# Shaping a minibinder against a Spirosoma transcriptional regulator

The starting design is a helical minibinder of 66 residues that rests its second helix, a loop and the end of its third helix against a transcriptional regulator from Spirosoma. All structures and binding effects described here are computed, and none is measured.

Target sequence, possibly one domain of the protein: MRKTTSTNTQNAKQLTANCPILSTFHLLGGRWKIALIWNIAQDINRFGLLRNQLPGLSQKMLGQQLKELEQDGFIGKTNFAEVPPRTEYYLTELGQSLLPLLAQVYDWGLAHNLPQRVRERYEAEAASQPSG

Starting binder: MDNFERLALEVYGVTEEELTPDDWDILEAAAMAAAEEAGLDDVYDPGVDYDAMLRYAREWKERAEQ

The two are predicted to dock like this:
Amino acid sequence: MRKTTSTNTQNAKQLTANCPILSTFHLLGGRWKIALIWNIAQDINRFGLLRNQLPGLSQKMLGQQLKELEQDGFIGKTNFAEVPPRTEYYLTELGQSLLPLLAQVYDWGLAHNLPQRVRERYEAEAASQPSG
Amino acid sequence: MDNFERLALEVYGVTEEELTPDDWDILEAAAMAAAEEAGLDDVYDPGVDYDAMLRYAREWKERAEQ
């Protein structure tokens, strides 16, 4: 039986705020933020290049994701004094420190064939919603 | 119609889907400049002045073509 929703929500927030692993995934969770960090590390680092590289990411969502990454200290931006202005994103020292960890996560996911498990889940979801 | 759909049409004569990455950089820069004039940090804020966006975008498209 669910108590009043505010108590369960507050307990979940406390667990997240008190656990560095949960905090990390809270700040970097979702598809787009890790993908953005990975691409910026590879010099795909202008708004138009990122939009082109990540189909399915709207310009509004791209702008919001970059703003959040900047606010959370993972990326910065350089505004070059030229006309038209050129803005390039870069990884901060904090953002760069993620790269070795992401590489380990990548290797672990590959070694355990996690992409296949995700594909199987999507296929199962599609089978239970056959009108699509 | 959102401001970027309008800009694509009025500056480049195309739909958003036809904009190149370089075109997008110009439009995003124009939107950020217009937001800054208004003291805003969100280019989708209703307070961002479309005419300012259009002015910056046209100027910068022209300069990029030289």

On binder helix 2, D22 and D25 form salt bridges with target R46, and D25 also hydrogen-bonds to the backbone of target G48. Binder P21 lies against target G48, L49 and N52, binder W24 against target F47, R51 and Q59, and binder E28 against target F47.

In the binder's loop, D41 pairs with target K67, while Y44 hydrogen-bonds to target Q59 and leans on K60. Helix 3 brings W60, R63 and A64 to the target's V83–P85 loop.

Each round makes one or more swaps in the reference, the best binder so far, and is judged against it.

## The binder's loop and second helix

Round 1. What does V43P do in the binder's loop?

Prediction: The variant comes out level with the reference, so V43 stays. Neither residue has a steady target contact. Nearby, D41 loses its salt bridge to target K67 and Y44 its hydrogen bond to target Q59, perhaps because proline restricts the loop, but no net cost shows.

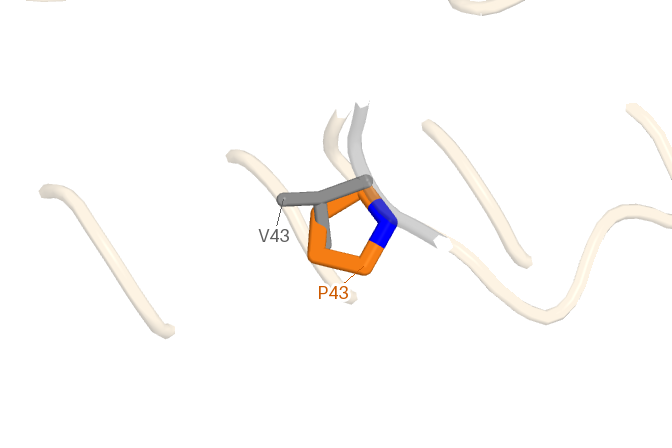
V43P has no target residue close enough to draw; close-ups show the old side chain in gray, the new one in orange and target residues in blue. These views use one predicted model apiece and draw its polar contacts as dashes; only those that persist from model to model count as bonds in the text.

Round 2. How does E28D, a shorter acid on helix 2, compare?

Prediction: It is about even by the score, and the swap is not kept. Both acids touch target F47, whose nonpolar ring offers a charge partner to neither.

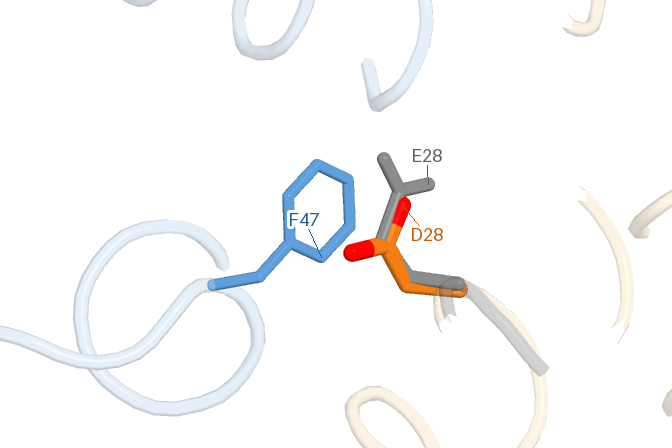
E28D beside target F47.

Round 3. What follows from D25Y on the same helix?

Prediction: This design comes out far behind and is dropped. Aspartate links target R46 and the G48 backbone, whereas the tyrosine variant cannot be placed reliably on the target. Lost charge and added bulk are both plausible causes.

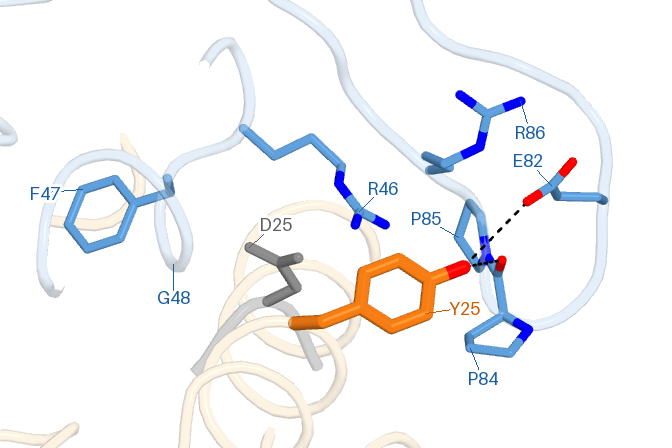
D25Y among target residues including R46, F47, G48 and P85.

Round 4. How do P21F on helix 2 and Y44W in the loop fare together?

Prediction: The pair is inferior by the score, and neither swap is kept. In the reference, P21 fits against target G48, L49 and N52, and Y44 meets target Q59 and K60. With the larger rings the binding arrangement is uncertain, and the loss cannot be assigned to either swap.

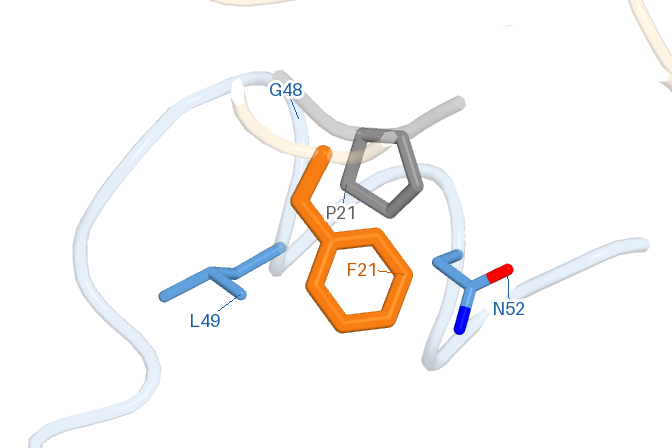
P21F with target G48, L49 and N52.

## Around target F47

Round 5. What happens when E28Y replaces an acid with an aromatic ring?

Prediction: E28Y comes out ahead and becomes the reference. Like glutamate, tyrosine rests on target F47, but its flat ring probably suits that aromatic surface better. Changes elsewhere may contribute: binder D2 gains a hydrogen bond to target Q59, and binder Y44 trades its earlier Q59 bond for bonds to the backbone of target Q59 and K60.

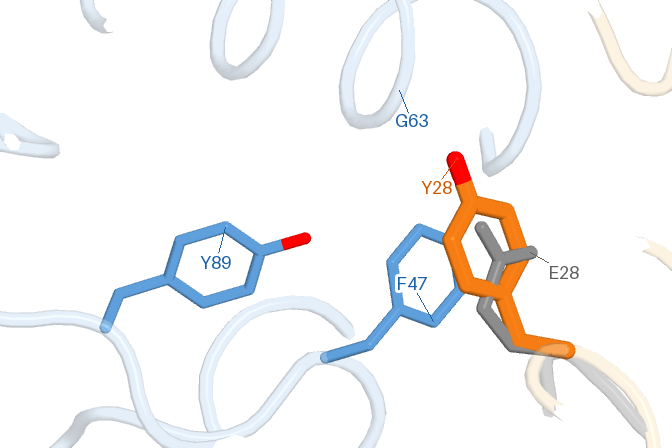
E28Y with target F47, G63 and Y89.

Round 6. Where does W24F, a smaller aromatic on helix 2, leave the design?

Prediction: It falls far behind, so W24 stays. Phenylalanine reaches the same target residues, F47, R51 and Q59, and the backbone of binder E16 even gains a hydrogen bond to R51. These contacts do not explain the drop, though tryptophan's broader ring may cover the patch more fully.

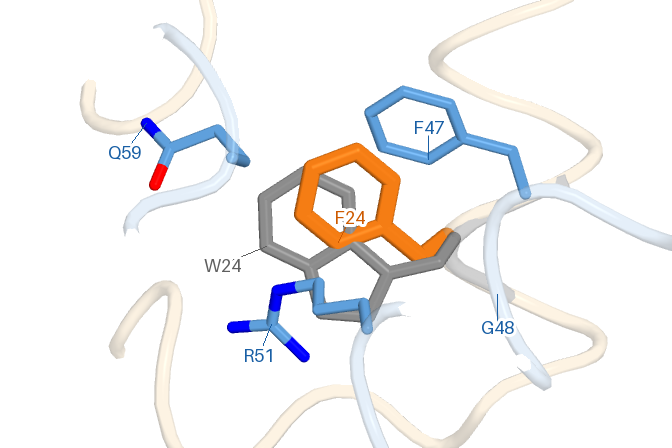
W24F against target F47, G48, R51 and Q59.

Round 7. What is the effect of D25W?

Prediction: By the score it is far inferior, and D25 remains. Aspartate nestles against target R46, pairs with its charge and accepts a hydrogen bond from the G48 backbone. The variant has no dependable placement, plausibly because tryptophan supplies neither the charge nor the acceptor.

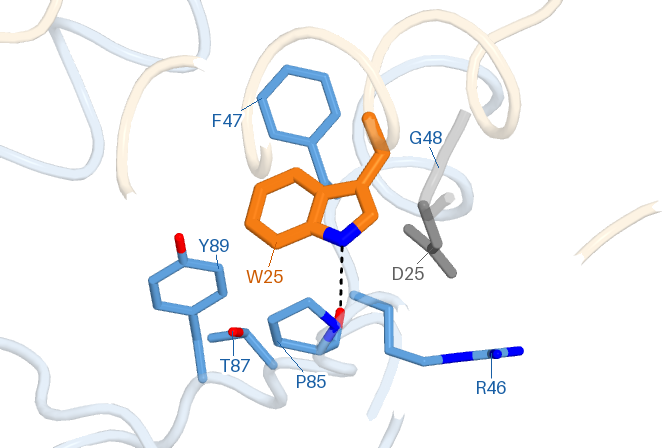
D25W near target residues including R46, F47, G48 and T87.

Round 8. How does the aliphatic swap Y28L compare?

Prediction: Leucine comes out far behind, and Y28 is retained. Contact with target F47 persists, and binder W24 now touches target G48, but the binder's loop loses the D41 salt bridge to target K67 and the Y44 bond to the target K60 backbone. A nonpolar side chain alone seems insufficient at position 28, where a ring may help seat the binder.

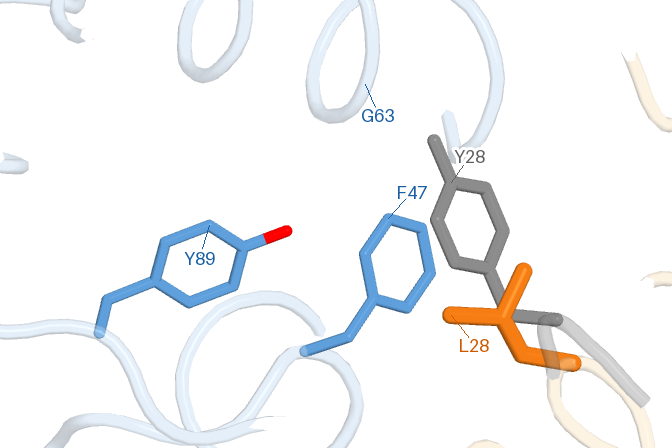
Y28L with target F47, G63 and Y89.

## The target loops bearing V83 and R46

Round 9. What does R63L on helix 3 change?

Prediction: The score hardly moves, and R63 stays. Both side chains lie against target V83, suggesting that arginine contributes through its hydrocarbon stem more than its charge.

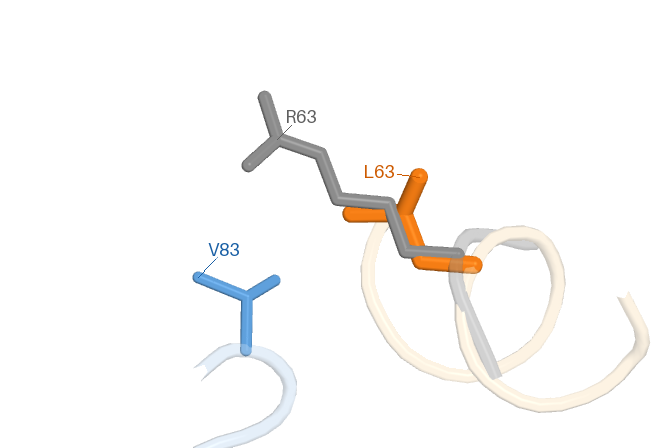
R63L beside target V83.

Round 10. What comes of enlarging a helix 2 side chain with A29L?

Prediction: The designs roughly tie, so the reference keeps A29. Alanine only grazes target P85, while leucine settles against it. Binder I26, however, loses contact with target P84, which may cancel the gain.

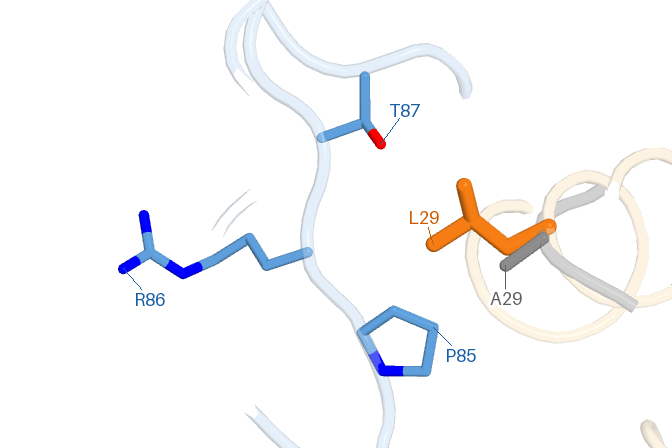
A29L with target P85, R86 and T87.

Round 11. How does P21F perform alongside D25N?

Prediction: The combination is far inferior by the score and is discarded. The reference contacts of P21 with target G48, L49 and N52, and of D25 with target R46 and G48, give way to an uncertain arrangement. Asparagine keeps aspartate's size without its charge, which fits a need for the salt bridge, but P21F could also be responsible.

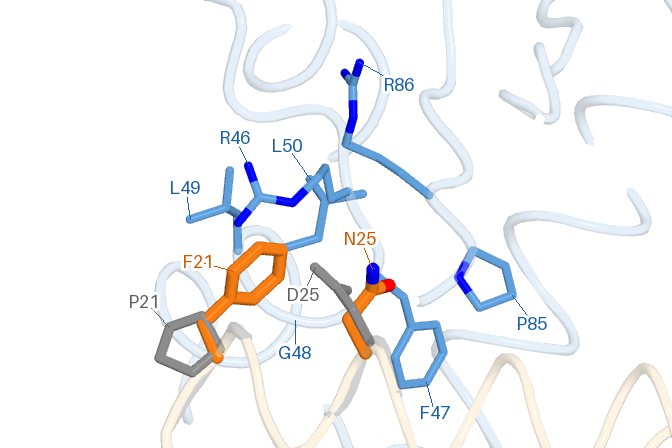
P21F and D25N laid onto the earlier design's pose, near target residues including R46, F47, G48 and L49.

Round 12. What do E59Y and W60Y do together on helix 3?

Prediction: The pair comes out ahead, and both swaps enter the reference. E59 has no lasting target contact, whereas Y59 reaches target V83. Y60 keeps tryptophan's contacts with target P84 and P85 and adds V83. Aromatic rings sit well against proline and valine, so fuller coverage of this loop is a likely reason, though this round cannot divide the credit.

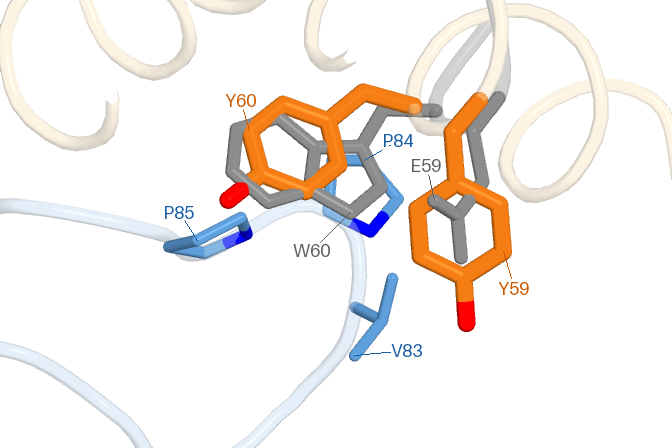
E59Y and W60Y against target V83, P84 and P85.

## The target face from F47 to K60

Round 13. What happens when Y28F removes the ring's hydroxyl?

Prediction: Phenylalanine is inferior by the score, so Y28 stays. Both rings meet target F47. The hydroxyl appears to matter, but the contacts show no partner that explains why.

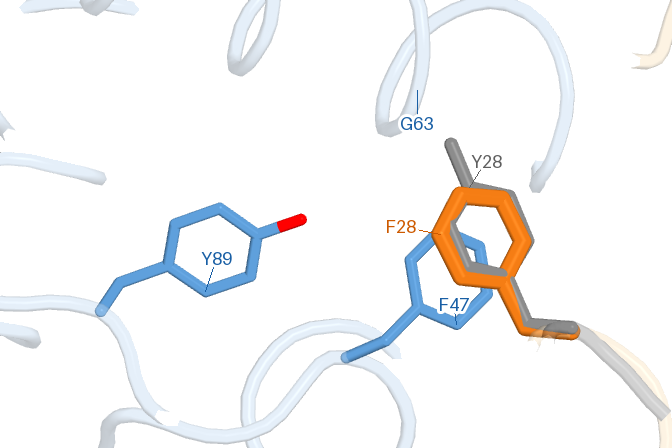
Y28F with target F47, G63 and Y89.

Round 14. How does P21D fare near the start of helix 2?

Prediction: It comes out behind, and proline is kept. Aspartate preserves the contacts with target G48, L49 and N52 and adds a hydrogen bond to N52, while binder F4 gains contact with target Q59. These gains do not account for the result. Proline's rigidity may steady the start of the helix, or partly burying a charge may cost more than the bond returns.

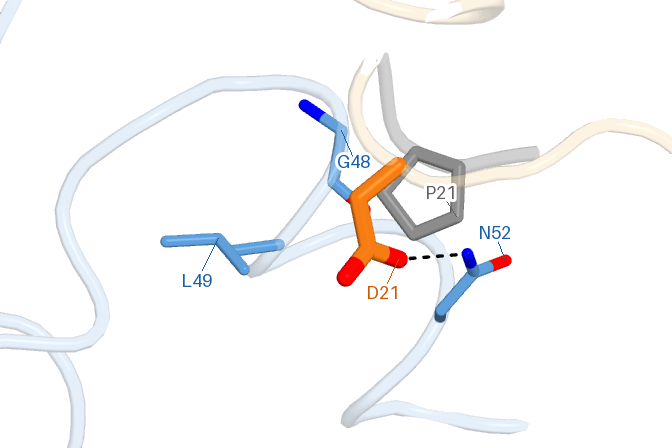
P21D with target G48, L49 and N52.

Round 15. What does Y44D do in the binder's loop?

Prediction: This swap is superior by the score and joins the reference. Tyrosine lies against target Q59 and K60 and bonds to their backbone, whereas aspartate hydrogen-bonds to Q59 and still touches K60. Binder F4 gains contact with Q59 as binder D2 and E16 lose their hydrogen bonds to it. A small acid may suit the positive surroundings of target K60, although no salt bridge appears there.

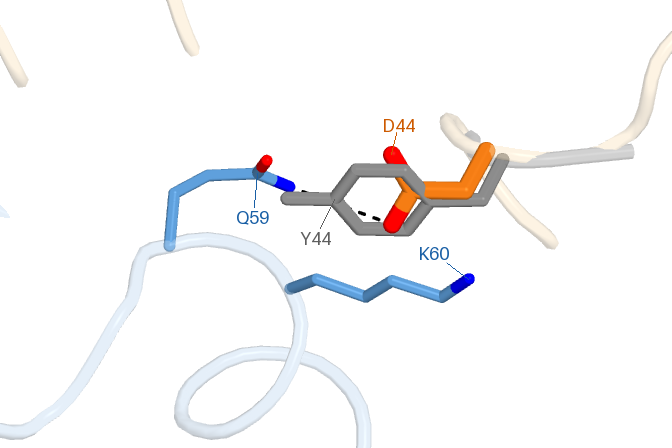
Y44D beside target Q59 and K60.

## Helix 3 and the binder's N-terminal region

Round 16. With Y59 in place, what is the result of the reversal Y60W?

Prediction: Tryptophan comes out behind, so Y60 remains. W60 still covers target P84 and P85, but both it and binder Y59 lack contact with target V83. This isolates a benefit of tyrosine at position 60 in this setting, perhaps from letting both rings reach the valine.

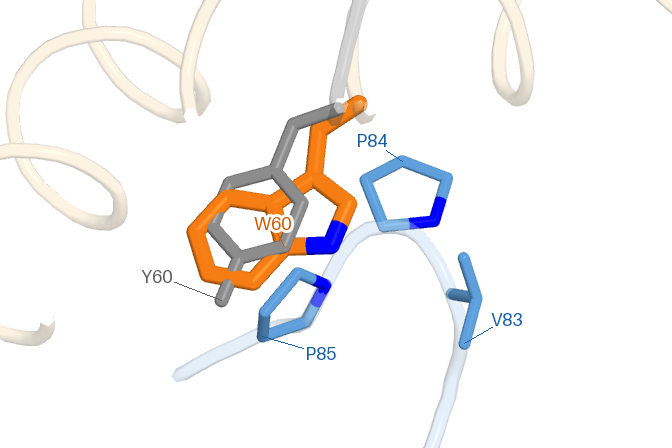
Y60W against target V83, P84 and P85.

Round 17. How does F4S on helix 1 compare?

Prediction: The score puts serine behind, and F4 is kept. Both residues touch target Q59, and binder I26 regains target P84. However, binder E16 loses a salt bridge with target R51, and binder D44 its hydrogen bond to Q59. The larger ring may help hold these polar contacts in position.

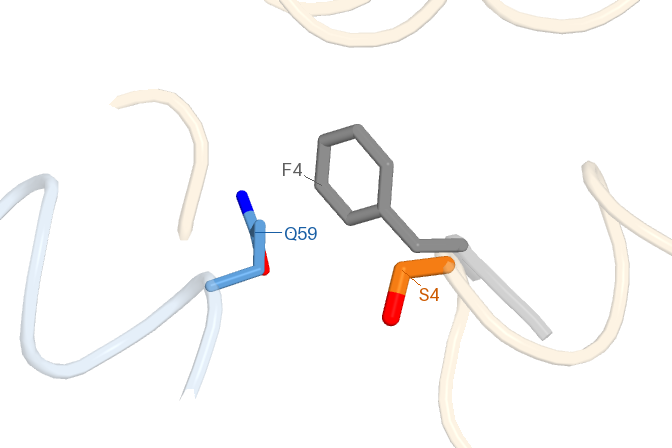
F4S beside target Q59.

Round 18. What follows from pairing E16D in a binder loop with Y60T on helix 3?

Prediction: The variant comes out far behind, leaving the reference unchanged. E16 pairs with target R51, but the shorter D16 holds no steady contact. T60 keeps target P84 and P85 yet loses V83, as does binder Y59. Reduced reach is plausible at both sites, and their shares cannot be separated.

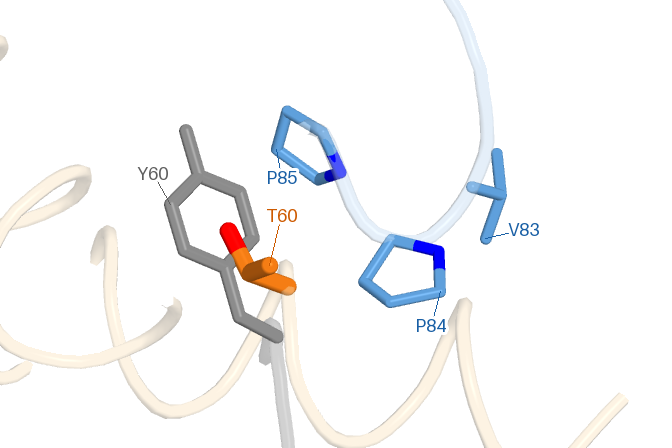
Y60T with target V83, P84 and P85.

## The whole interface

The best design is the reference from round 15, carrying E28Y, Y44D, E59Y and W60Y. It comes out far ahead of the start in the prediction, and its interface is modelled with confidence.

Final binder: MDNFERLALEVYGVTEEELTPDDWDILYAAAMAAAEEAGLDDVDDPGVDYDAMLRYARYYKERAEQ

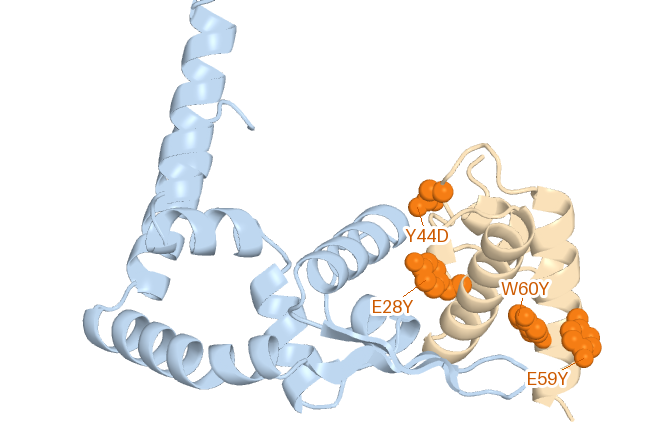
The final complex, with the target in pale blue, the binder in pale orange and side chains that differ from the start as orange spheres.

The predictions favor a binder anchored by helix 2. They prefer aspartate at position 25, joining D22 at target R46 and bonding to the G48 backbone, with tryptophan at 24 and tyrosine at 28 over target F47, and proline at 21. On helix 3, they favor tyrosine at 60 against the target's V83–P85 loop, accompanied by Y59, whose separate value is untested. Around these patches, the favored design sets F4 and D44 against target Q59, and the acids E16 and D41 opposite target R51 and K67.

The swaps tried at binder positions 29, 43 and 63 make little predicted difference. The predictions argue against bulky aromatics at 25, a smaller ring at 24, leucine or phenylalanine in place of Y28, aspartate at 21, serine at 4, and helix 3 swaps that give up contact with target V83.